# Fitting a nanobody to small nuclear ribonucleoprotein E

This site on small nuclear ribonucleoprotein E asks a binder to cover nonpolar side chains on a helix and the neighbouring strands while also satisfying exposed backbone and a rim that carries both acidic and basic groups.

Target: MSSKVQKIMVQPINLIFRYLQNKSRVQIWLFDKTDLRIEGQIIGFDEFMNLVLESAEEVDVKNNTRVKVGRLLLKGDNITLIQGVEQ

Starting nanobody: EVQLVESGGGTVQPGGSLRLSCEVSGTIFPIMMMGWDRQAPGKQRELVATITRSGLPFYADSVKGRFAISRDKDKNTVYLEMNNLKPEDTAVYYCDVRELDGPTQRLYDSWGQGTQVTVSS

Predicted complex (target, then binder):
């Protein structure tokens, strides 16, 4: 039996939960800073998609450099895209 | 000192139900998330369910539709209603709480000693 009524688009917060559950490292694209991304492991979140990241790095895409920042609270309203990182 | 007091575990037959409770006290910082993990013999600890401060619940796929997490806002108590229990649900269940110190951006994870749930005929 298909569950077509439940095939609505996955809410972003459910994806965040999956990353937390699987202890996945993610790369996060920022709304106002297209040359900067944040990479880290999600260890906490709230209903507003504010995220706590562990072992986080700032990734400068234009200059291809990384700066380790450790633990980071990232406000949800700055997030454009969250993508799993293979490794 | 953060203290988590778990209760409600026990032995039930397949298809049975249990209700776990966890009373949390002594928190220093605002609670970001509360939830339940479990660890079965020979397996790694896995997240079962979590609930945000405002009451938004999330579940592992293996328990979705059978388990329900809820919280009592007045007492910092979190519950796990477990229905249609299966042998694979046998595990020690741990209550956890995650506190966020906003100014330092530090997350503090605390958990209890666990309560045994056994599903066998």
């Amino acid at each position: 039996m298909s569950s077509k009524v439940q095939k609505i688009m996955v809410q972003p917060i459910n994806l965040i939960f999956r990353y937390l559950q699987n202890k996945s490292r993610v790369q996060i694209w920022l709304f106002d800073k297209t040359d900067l991304r944040i990479e880290g492991q999600i260890i906490g979140f709230d209903e507003f998609m504010n995220l706590v990241l562990e072992s986080a790095e700032e990734v400068d895409v234009k200059n291809n450099t990384r700066v380790k920042v450790g633990r980071l609270l990232l406000k949800g309203d700055n997030i454009t895209l969250i993508q799993g990182v293979e490794q | 000192e953060v203290q988590l007091v778990e209760s409600g575990g026990g032995t039930v037959q397949p298809g049975g139900s249990l209700r776990l409770s966890c009373e949390v006290s002594g928190t220093i910082f605002p609670i970001m998330m509360m939830g339940w993990d479990r660890q079965a013999p020979g397996k790694q600890r896995e997240l079962v369910a979590t609930i945000t401060r405002s009451g938004l619940p999330f579940y592992a796929d293996s328990v979705k539709g059978r388990f329900a997490i809820s919280r009592d806002k007045d007492k910092n108590t979190v519950y796990l209603e477990m229905n249609n229990l299966k042998p694979e649900d046998t595990a020690v269940y741990y209550c956890d709480v995650r506190e966020l110190d906003g100014p330092t951006q530090r997350l503090y994870d605390s958990w209890g000693q666990g309560t045994q749930v056994t599903v066998s005929s």

All structures and outcomes here come from computational prediction, and no binding has been measured. Numbering is sequential along each chain and follows no antibody scheme.

The target's I13, F17, L20, F45, V52 and L73 supply nonpolar surface, bordered by acidic D46 and E47 and basic R18 and R71. Each trial mutates the current lead, which is initially the starting nanobody.

## Trial 1: M to W at position 33, S to R at 54, F to Y at 58, Q to L at 105

Binder M33 rests against target L20, G44 and F45, and binder F58 against target I13, N14, F17 and F45. The binder's S54 hydrogen-bonds to target E47, and its Q105 to the backbone of target L73.

The variant scores far below the current lead and has no reliable predicted pose. Larger side chains at 33 and 58 may crowd the nonpolar patch, but no single mutation can be blamed.

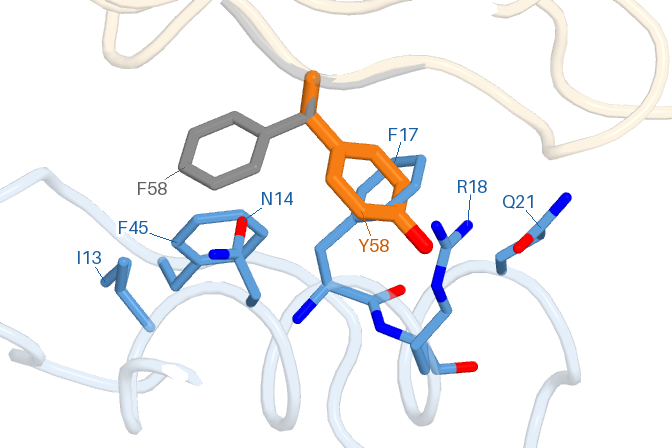
F to Y at position 58, overlaid on the earlier pose near target I13, N14, F17 and F45, with the old side chain gray, the new one orange and target residues blue. Dashes in these pictures mark polar contacts in a single prediction; the text follows the consensus of the predictions, so the two can differ.

## Trial 2: L to F at position 56, R to N at 98, L to P at 100, R to Y at 106

Binder R98 hydrogen-bonds to the backbone of target I43, and binder L100 lies against target V52 and L73. The binder's L56 and R106 only graze target E47 and R71, respectively.

This combination scores below the current lead, and its placement is uncertain. Shortening residue 98 or constraining CDR3 with proline could each disturb the loop's fit along the target strands.

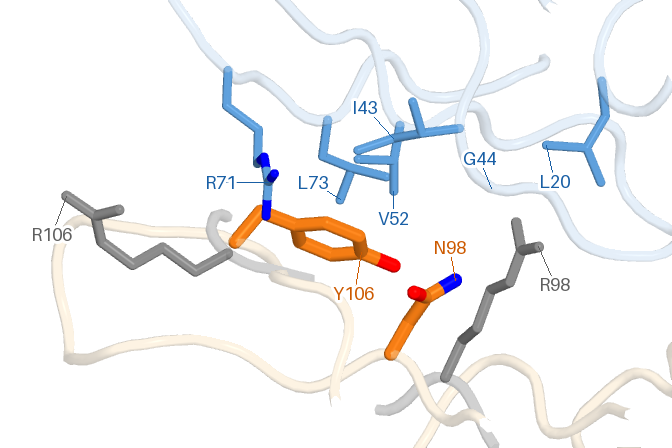
R to N at position 98 and R to Y at 106, with target I43, V52, R71 and L73.

## Trial 3: R to S at position 98

Only binder R98 changes, the CDR3 residue bonded to the backbone of target I43.

With serine, the design scores far below the current lead. No dependable pose emerges, but the single mutation shows that this position matters. Serine probably lacks the reach, bulk or charge that lets arginine settle against the strand.

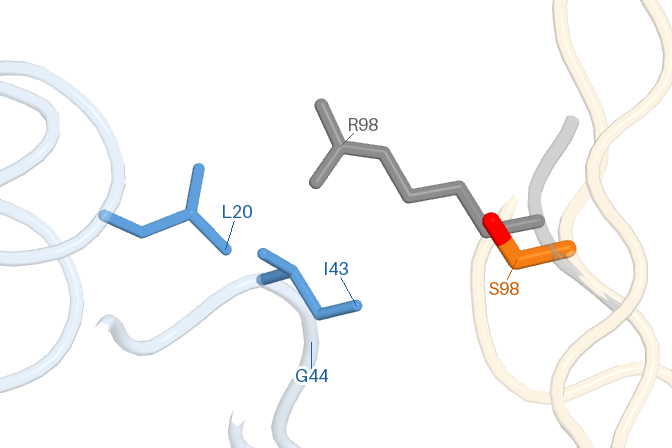
R to S at position 98, with target L20, I43 and G44.

## Trial 4: L to I at position 100

Binder L100, also in CDR3, contacts target V52 and L73.

Its isomer scores below the current lead and cannot be placed with confidence. Because size and hydrophobicity hardly change, shape is the likely issue: isoleucine branches closer to the backbone, which may alter the loop or its fit.

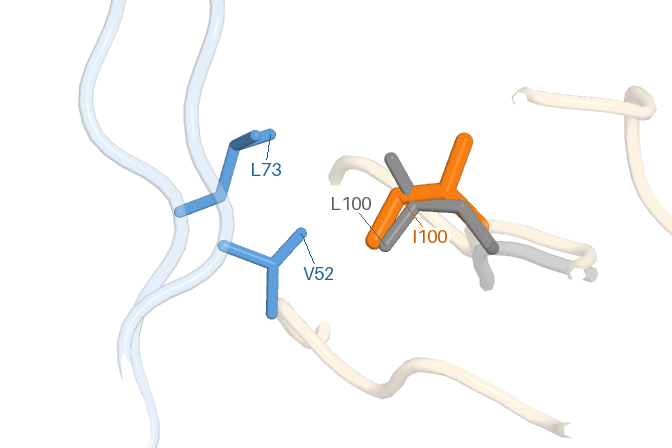
L to I at position 100, with target V52 and L73.

## Trial 5: S to Y at position 54, L to K at 100, R to W at 106, L to V at 107

Binder S54 bonds to target E47, and binder L100 covers target V52 and L73. The binder's R106 brushes target R71, while its L107 touches target I43 and V52 and makes a backbone hydrogen bond with target R71.

Together these mutations score far below the current lead, leaving no trustworthy pose. A charge at 100 and a shorter side chain at 107 plausibly suit the nonpolar strand surface poorly, though neither is tested alone.

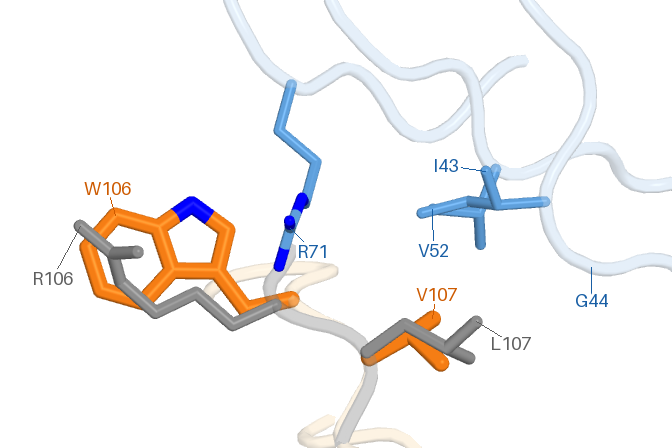
L to V at position 107 and R to W at 106, overlaid on the earlier pose near target I43, V52 and R71.

## Trial 6: M to A at position 32, L to R at 100

In CDR1, binder M32 spans target G44, F45, D46 and V52. Binder L100 sits on target V52 and L73.

The pair scores far below the current lead, and the model finds no convincing arrangement. Alanine may leave a gap while arginine brings charge onto nonpolar surface, so either could spoil the packing around target V52.

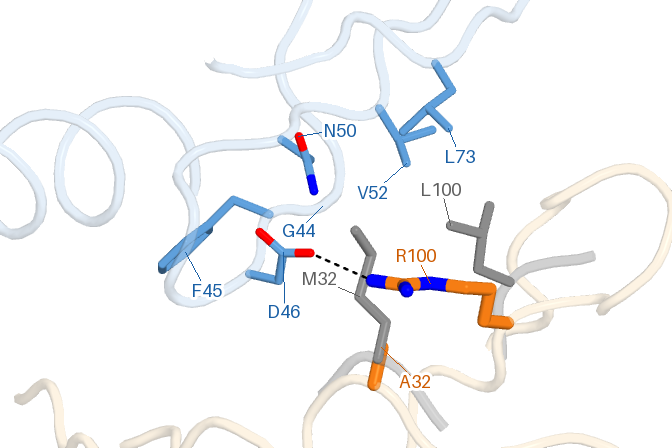
M to A at position 32 and L to R at 100, with target G44, F45, D46, V52 and L73.

## Trial 7: S to R at position 54

Binder S54, in CDR2, touches and hydrogen-bonds to E47 in a target loop.

Arginine scores above the current lead and is carried forward. Binder R54 forms a salt bridge and a backbone hydrogen bond with target E47, and lies along both that residue and target F48. The gain probably comes from pairing opposite charges while covering more of the loop. The same mutation appears in trial 1, which suggests that its companions cause the drop there.

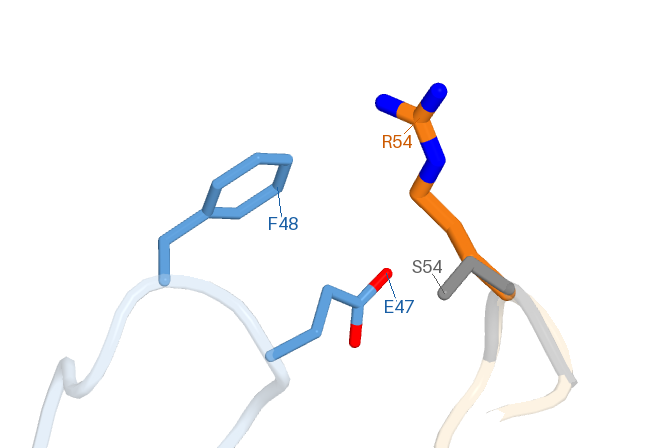
S to R at position 54, with target E47 and F48.

## Trial 8: T to L at position 50, R to N at 53, F to W at 58, L to G at 100

Binder T50 and F58 both meet target F17, and the latter also reaches target I13, N14 and F45. Binder R53 skims target E47, and binder L100 contacts target V52 and L73.

The result scores far below the current lead, with its pose unresolved. Extra bulk around target F17 is one possible cause, and removal of the side chain at 100 is another.

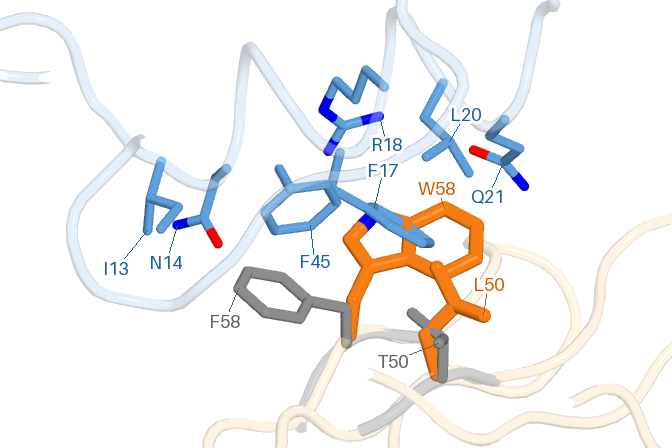
F to W at position 58 and T to L at 50, overlaid on the earlier pose near target I13, N14, F17 and F45.

## Trial 9: M to L at position 33, G to R at 102, P to V at 103, Q to N at 105

Binder M33 touches target L20, G44 and F45. Binder Q105 lies against target L72 and L73, bonding to the latter's backbone, while binder G102 and P103 make no lasting contact.

This set scores above the current lead, and all four mutations are kept. Binder L33 retains only target F45, and binder N105 only its packing against target L73. The new R102 grazes target D46 and L73, and V103 stays clear. Elsewhere, binder L47 gains target Q21, binder T52 loses target D46, and binder L100 loses target L73. These mostly reduced contacts do not explain the gain, which might reflect a change in loop shape.

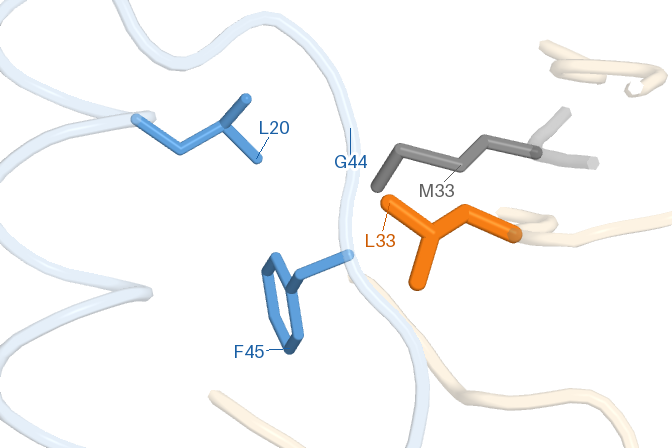
M to L at position 33, with target L20, G44 and F45.

## Trial 10: Y to L at position 59, D to H at 109

Binder Y59, in CDR2, makes a backbone hydrogen bond with target R18. Binder D109, in CDR3, has no consistent partner on the target.

The double mutant scores above the current lead and replaces it. Binder L59 loses that bond and only brushes target F17, while H109 remains off the interface. The binder's framework residue L47, however, adds contact with target L20 and a backbone hydrogen bond with target Q21. The benefit may therefore be indirect, through closer seating on the helix, and cannot be assigned to either mutation.

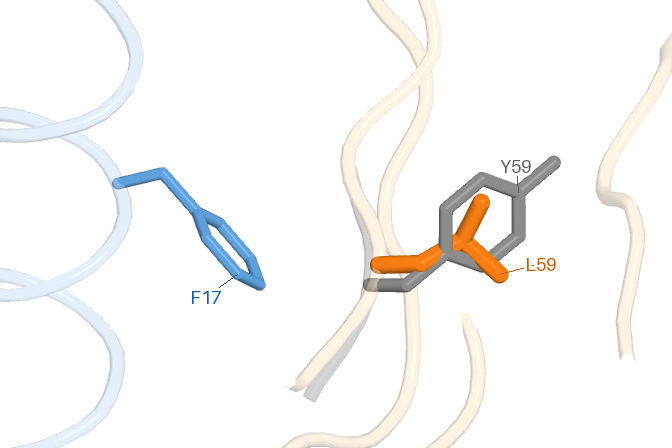
Y to L at position 59, with target F17.

## Trial 11: I to S at position 28, T to I at 104

Neither binder I28 in CDR1 nor T104 in CDR3 touches the target consistently.

The variant scores about level with the current lead and is not kept. Binder I104 gains a backbone hydrogen bond with target R71, while binder R54 loses its backbone bond with target E47. These changes may offset each other, or both may matter little.

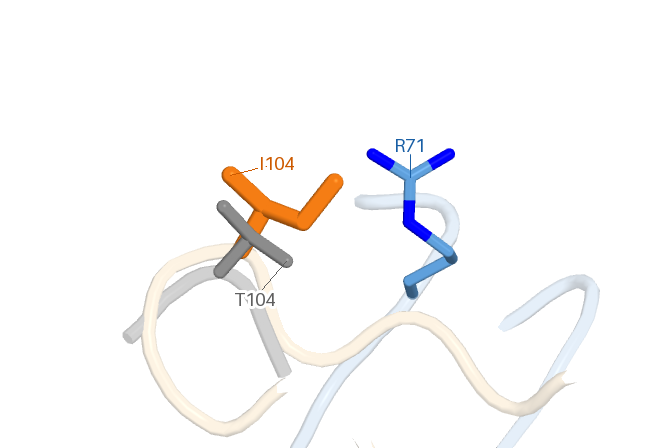
T to I at position 104, with target R71.

## Trial 12: R to Q at position 98, L to R at 100

In the current lead, binder R98 rests on target L20 as well as bonding to the backbone of target I43. Binder L100 contacts target V52.

Changing both gives a design that scores far below the current lead and lacks a credible pose. That agrees with the sensitivity of each position in trials 3 and 4, and suggests that an arginine at 100 cannot stand in for the one at 98.

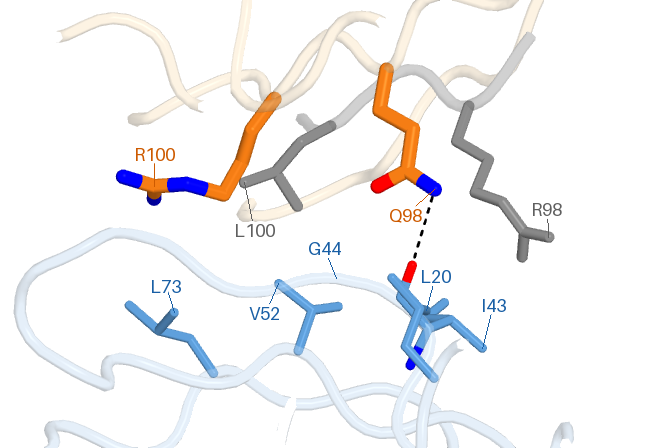
R to Q at position 98 and L to R at 100, with target L20, I43, V52 and L73.

## Trial 13: L to M at position 33, F to H at 58

Binder L33 touches target F45, and binder F58 sits among target I13, N14, F17 and F45.

These mutations score far below the current lead. Yet binder M33 recovers target L20 and G44, and binder H58 keeps the ring's neighbours while adding a hydrogen bond to target N14. Binder R54 does lose its backbone bond with target E47. Burying a more polar ring may cost more than its new bond returns, although the reversion at 33 could also contribute.

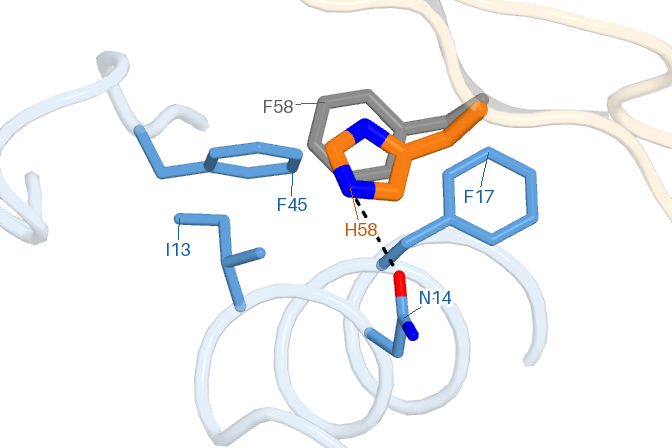
F to H at position 58, with target I13, N14, F17 and F45.

## Trial 14: F to N at position 58

The ring of binder F58 bridges the target helix, at I13, N14 and F17, and the strand residue F45.

Asparagine scores below the current lead. Of those partners it keeps only target F17, and renewed contact between binder L100 and target L73 does not compensate. A small polar side chain probably leaves too much of this patch uncovered.

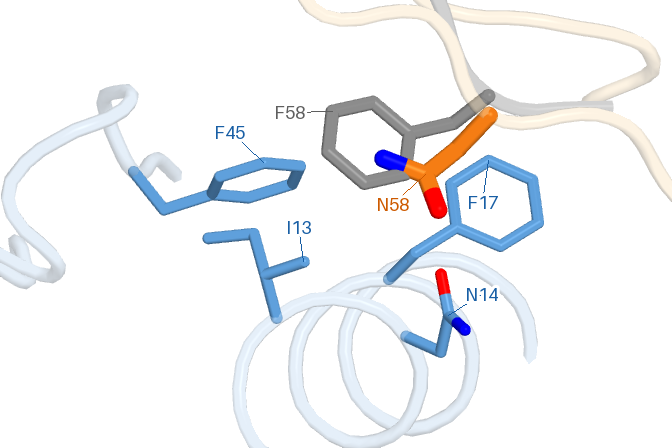
F to N at position 58, with target I13, N14, F17 and F45.

## Trial 15: T to R at position 52, R to F at 54

Binder T52 and R54 both touch and hydrogen-bond to target E47. The arginine also supplies the salt bridge and contacts target F48.

This design scores far below the current lead, and no pose is well supported. Phenylalanine cannot form the salt bridge, and arginine may be too large for the threonine's space, but the two effects are not separated.

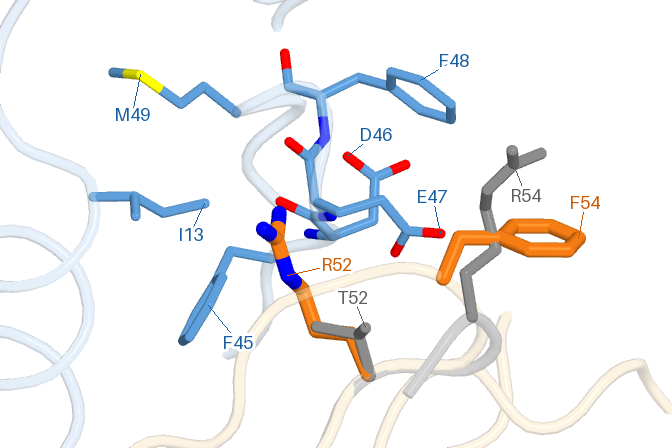
T to R at position 52 and R to F at 54, overlaid on the earlier pose near target D46, E47 and F48.

## Trial 16: L to I at position 33, R to H at 98

Binder L33 meets target F45, while binder R98 reaches target L20 and the backbone of target I43.

The variant scores far below the current lead, with no settled placement. Histidine is shorter than arginine and mostly neutral, so it may share serine's difficulty at 98. The altered branching at 33 could add to the loss.

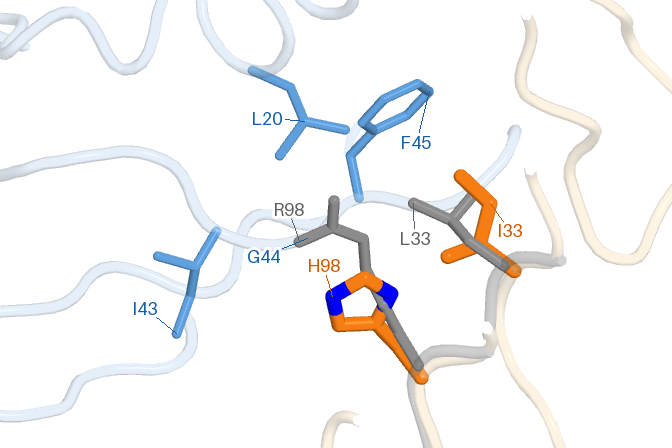
R to H at position 98 and L to I at 33, overlaid on the earlier pose near target L20, I43, G44 and F45.

## Trial 17: R to Q at position 98, N to P at 105

Binder R98 combines contact with target L20 and a bond to the backbone of target I43. Binder N105 leans on target L73.

Together the mutations score far below the current lead. Binder Q98 keeps the hydrogen bond but loses target L20. Binder P105 touches target L72 and L73, and binder L100 regains the latter. Meanwhile binder L47 loses its backbone bond with target Q21, and binder R106 leaves target R71. Arginine at 98 may thus offer more than a hydrogen bond, although proline could independently distort CDR3.

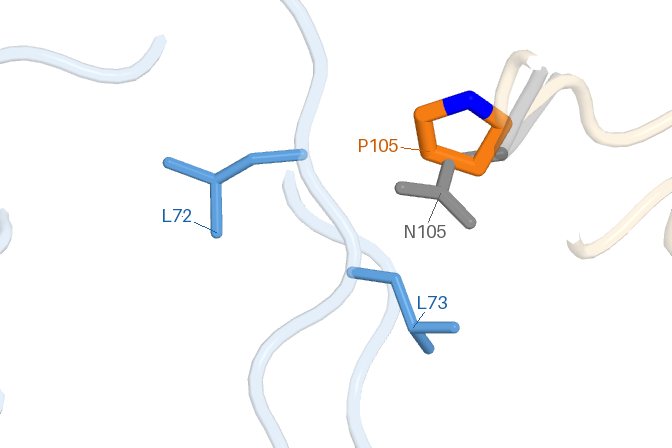
N to P at position 105, with target L72 and L73.

## The resulting design and what the target favors

The best design comes from trial 10. It carries M to L at position 33, S to R at 54, Y to L at 59, G to R at 102, P to V at 103, Q to N at 105 and D to H at 109. It scores far above the starting nanobody, and its interface is predicted with moderate confidence.

Final nanobody: EVQLVESGGGTVQPGGSLRLSCEVSGTIFPIMLMGWDRQAPGKQRELVATITRRGLPFLADSVKGRFAISRDKDKNTVYLEMNNLKPEDTAVYYCDVRELDRVTNRLYHSWGQGTQVTVSS

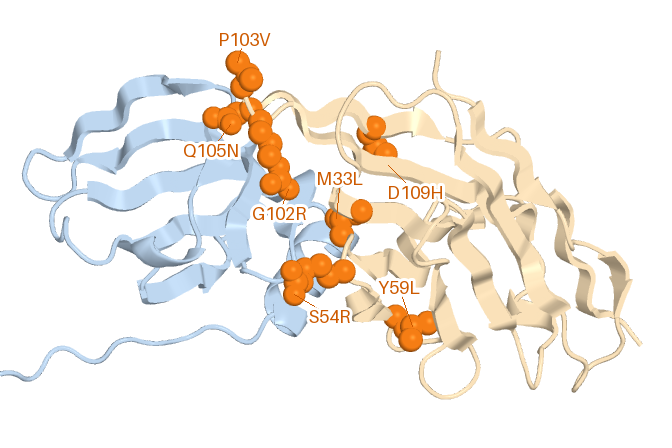
The whole final complex, with the target pale blue, the binder pale orange and side chains that differ from the start as orange spheres.

The predictions favor nonpolar coverage at the centre: binder F58 over target I13, F17 and F45, and binder L100 on target V52, each supported by a single mutation. The binder's M32, L33, L47 and L107 extend that coverage, though their individual contributions are untested.

Two binder arginines are also favored. R98 reaches target L20 and the backbone of target I43, and every variant that replaces it scores below the design it came from. R54 pairs with target E47, alongside the small polar binder T52, and is the only gain traced to one mutation.

The predictions argue against shortening residue 98, making 58 small or polar, or replacing leucine at 100, even with its isomer. Larger rings at 58 look risky, but appear only in combinations. Binder positions with little direct contact, such as 28, 102 to 104 and 109, appear more tolerant of change.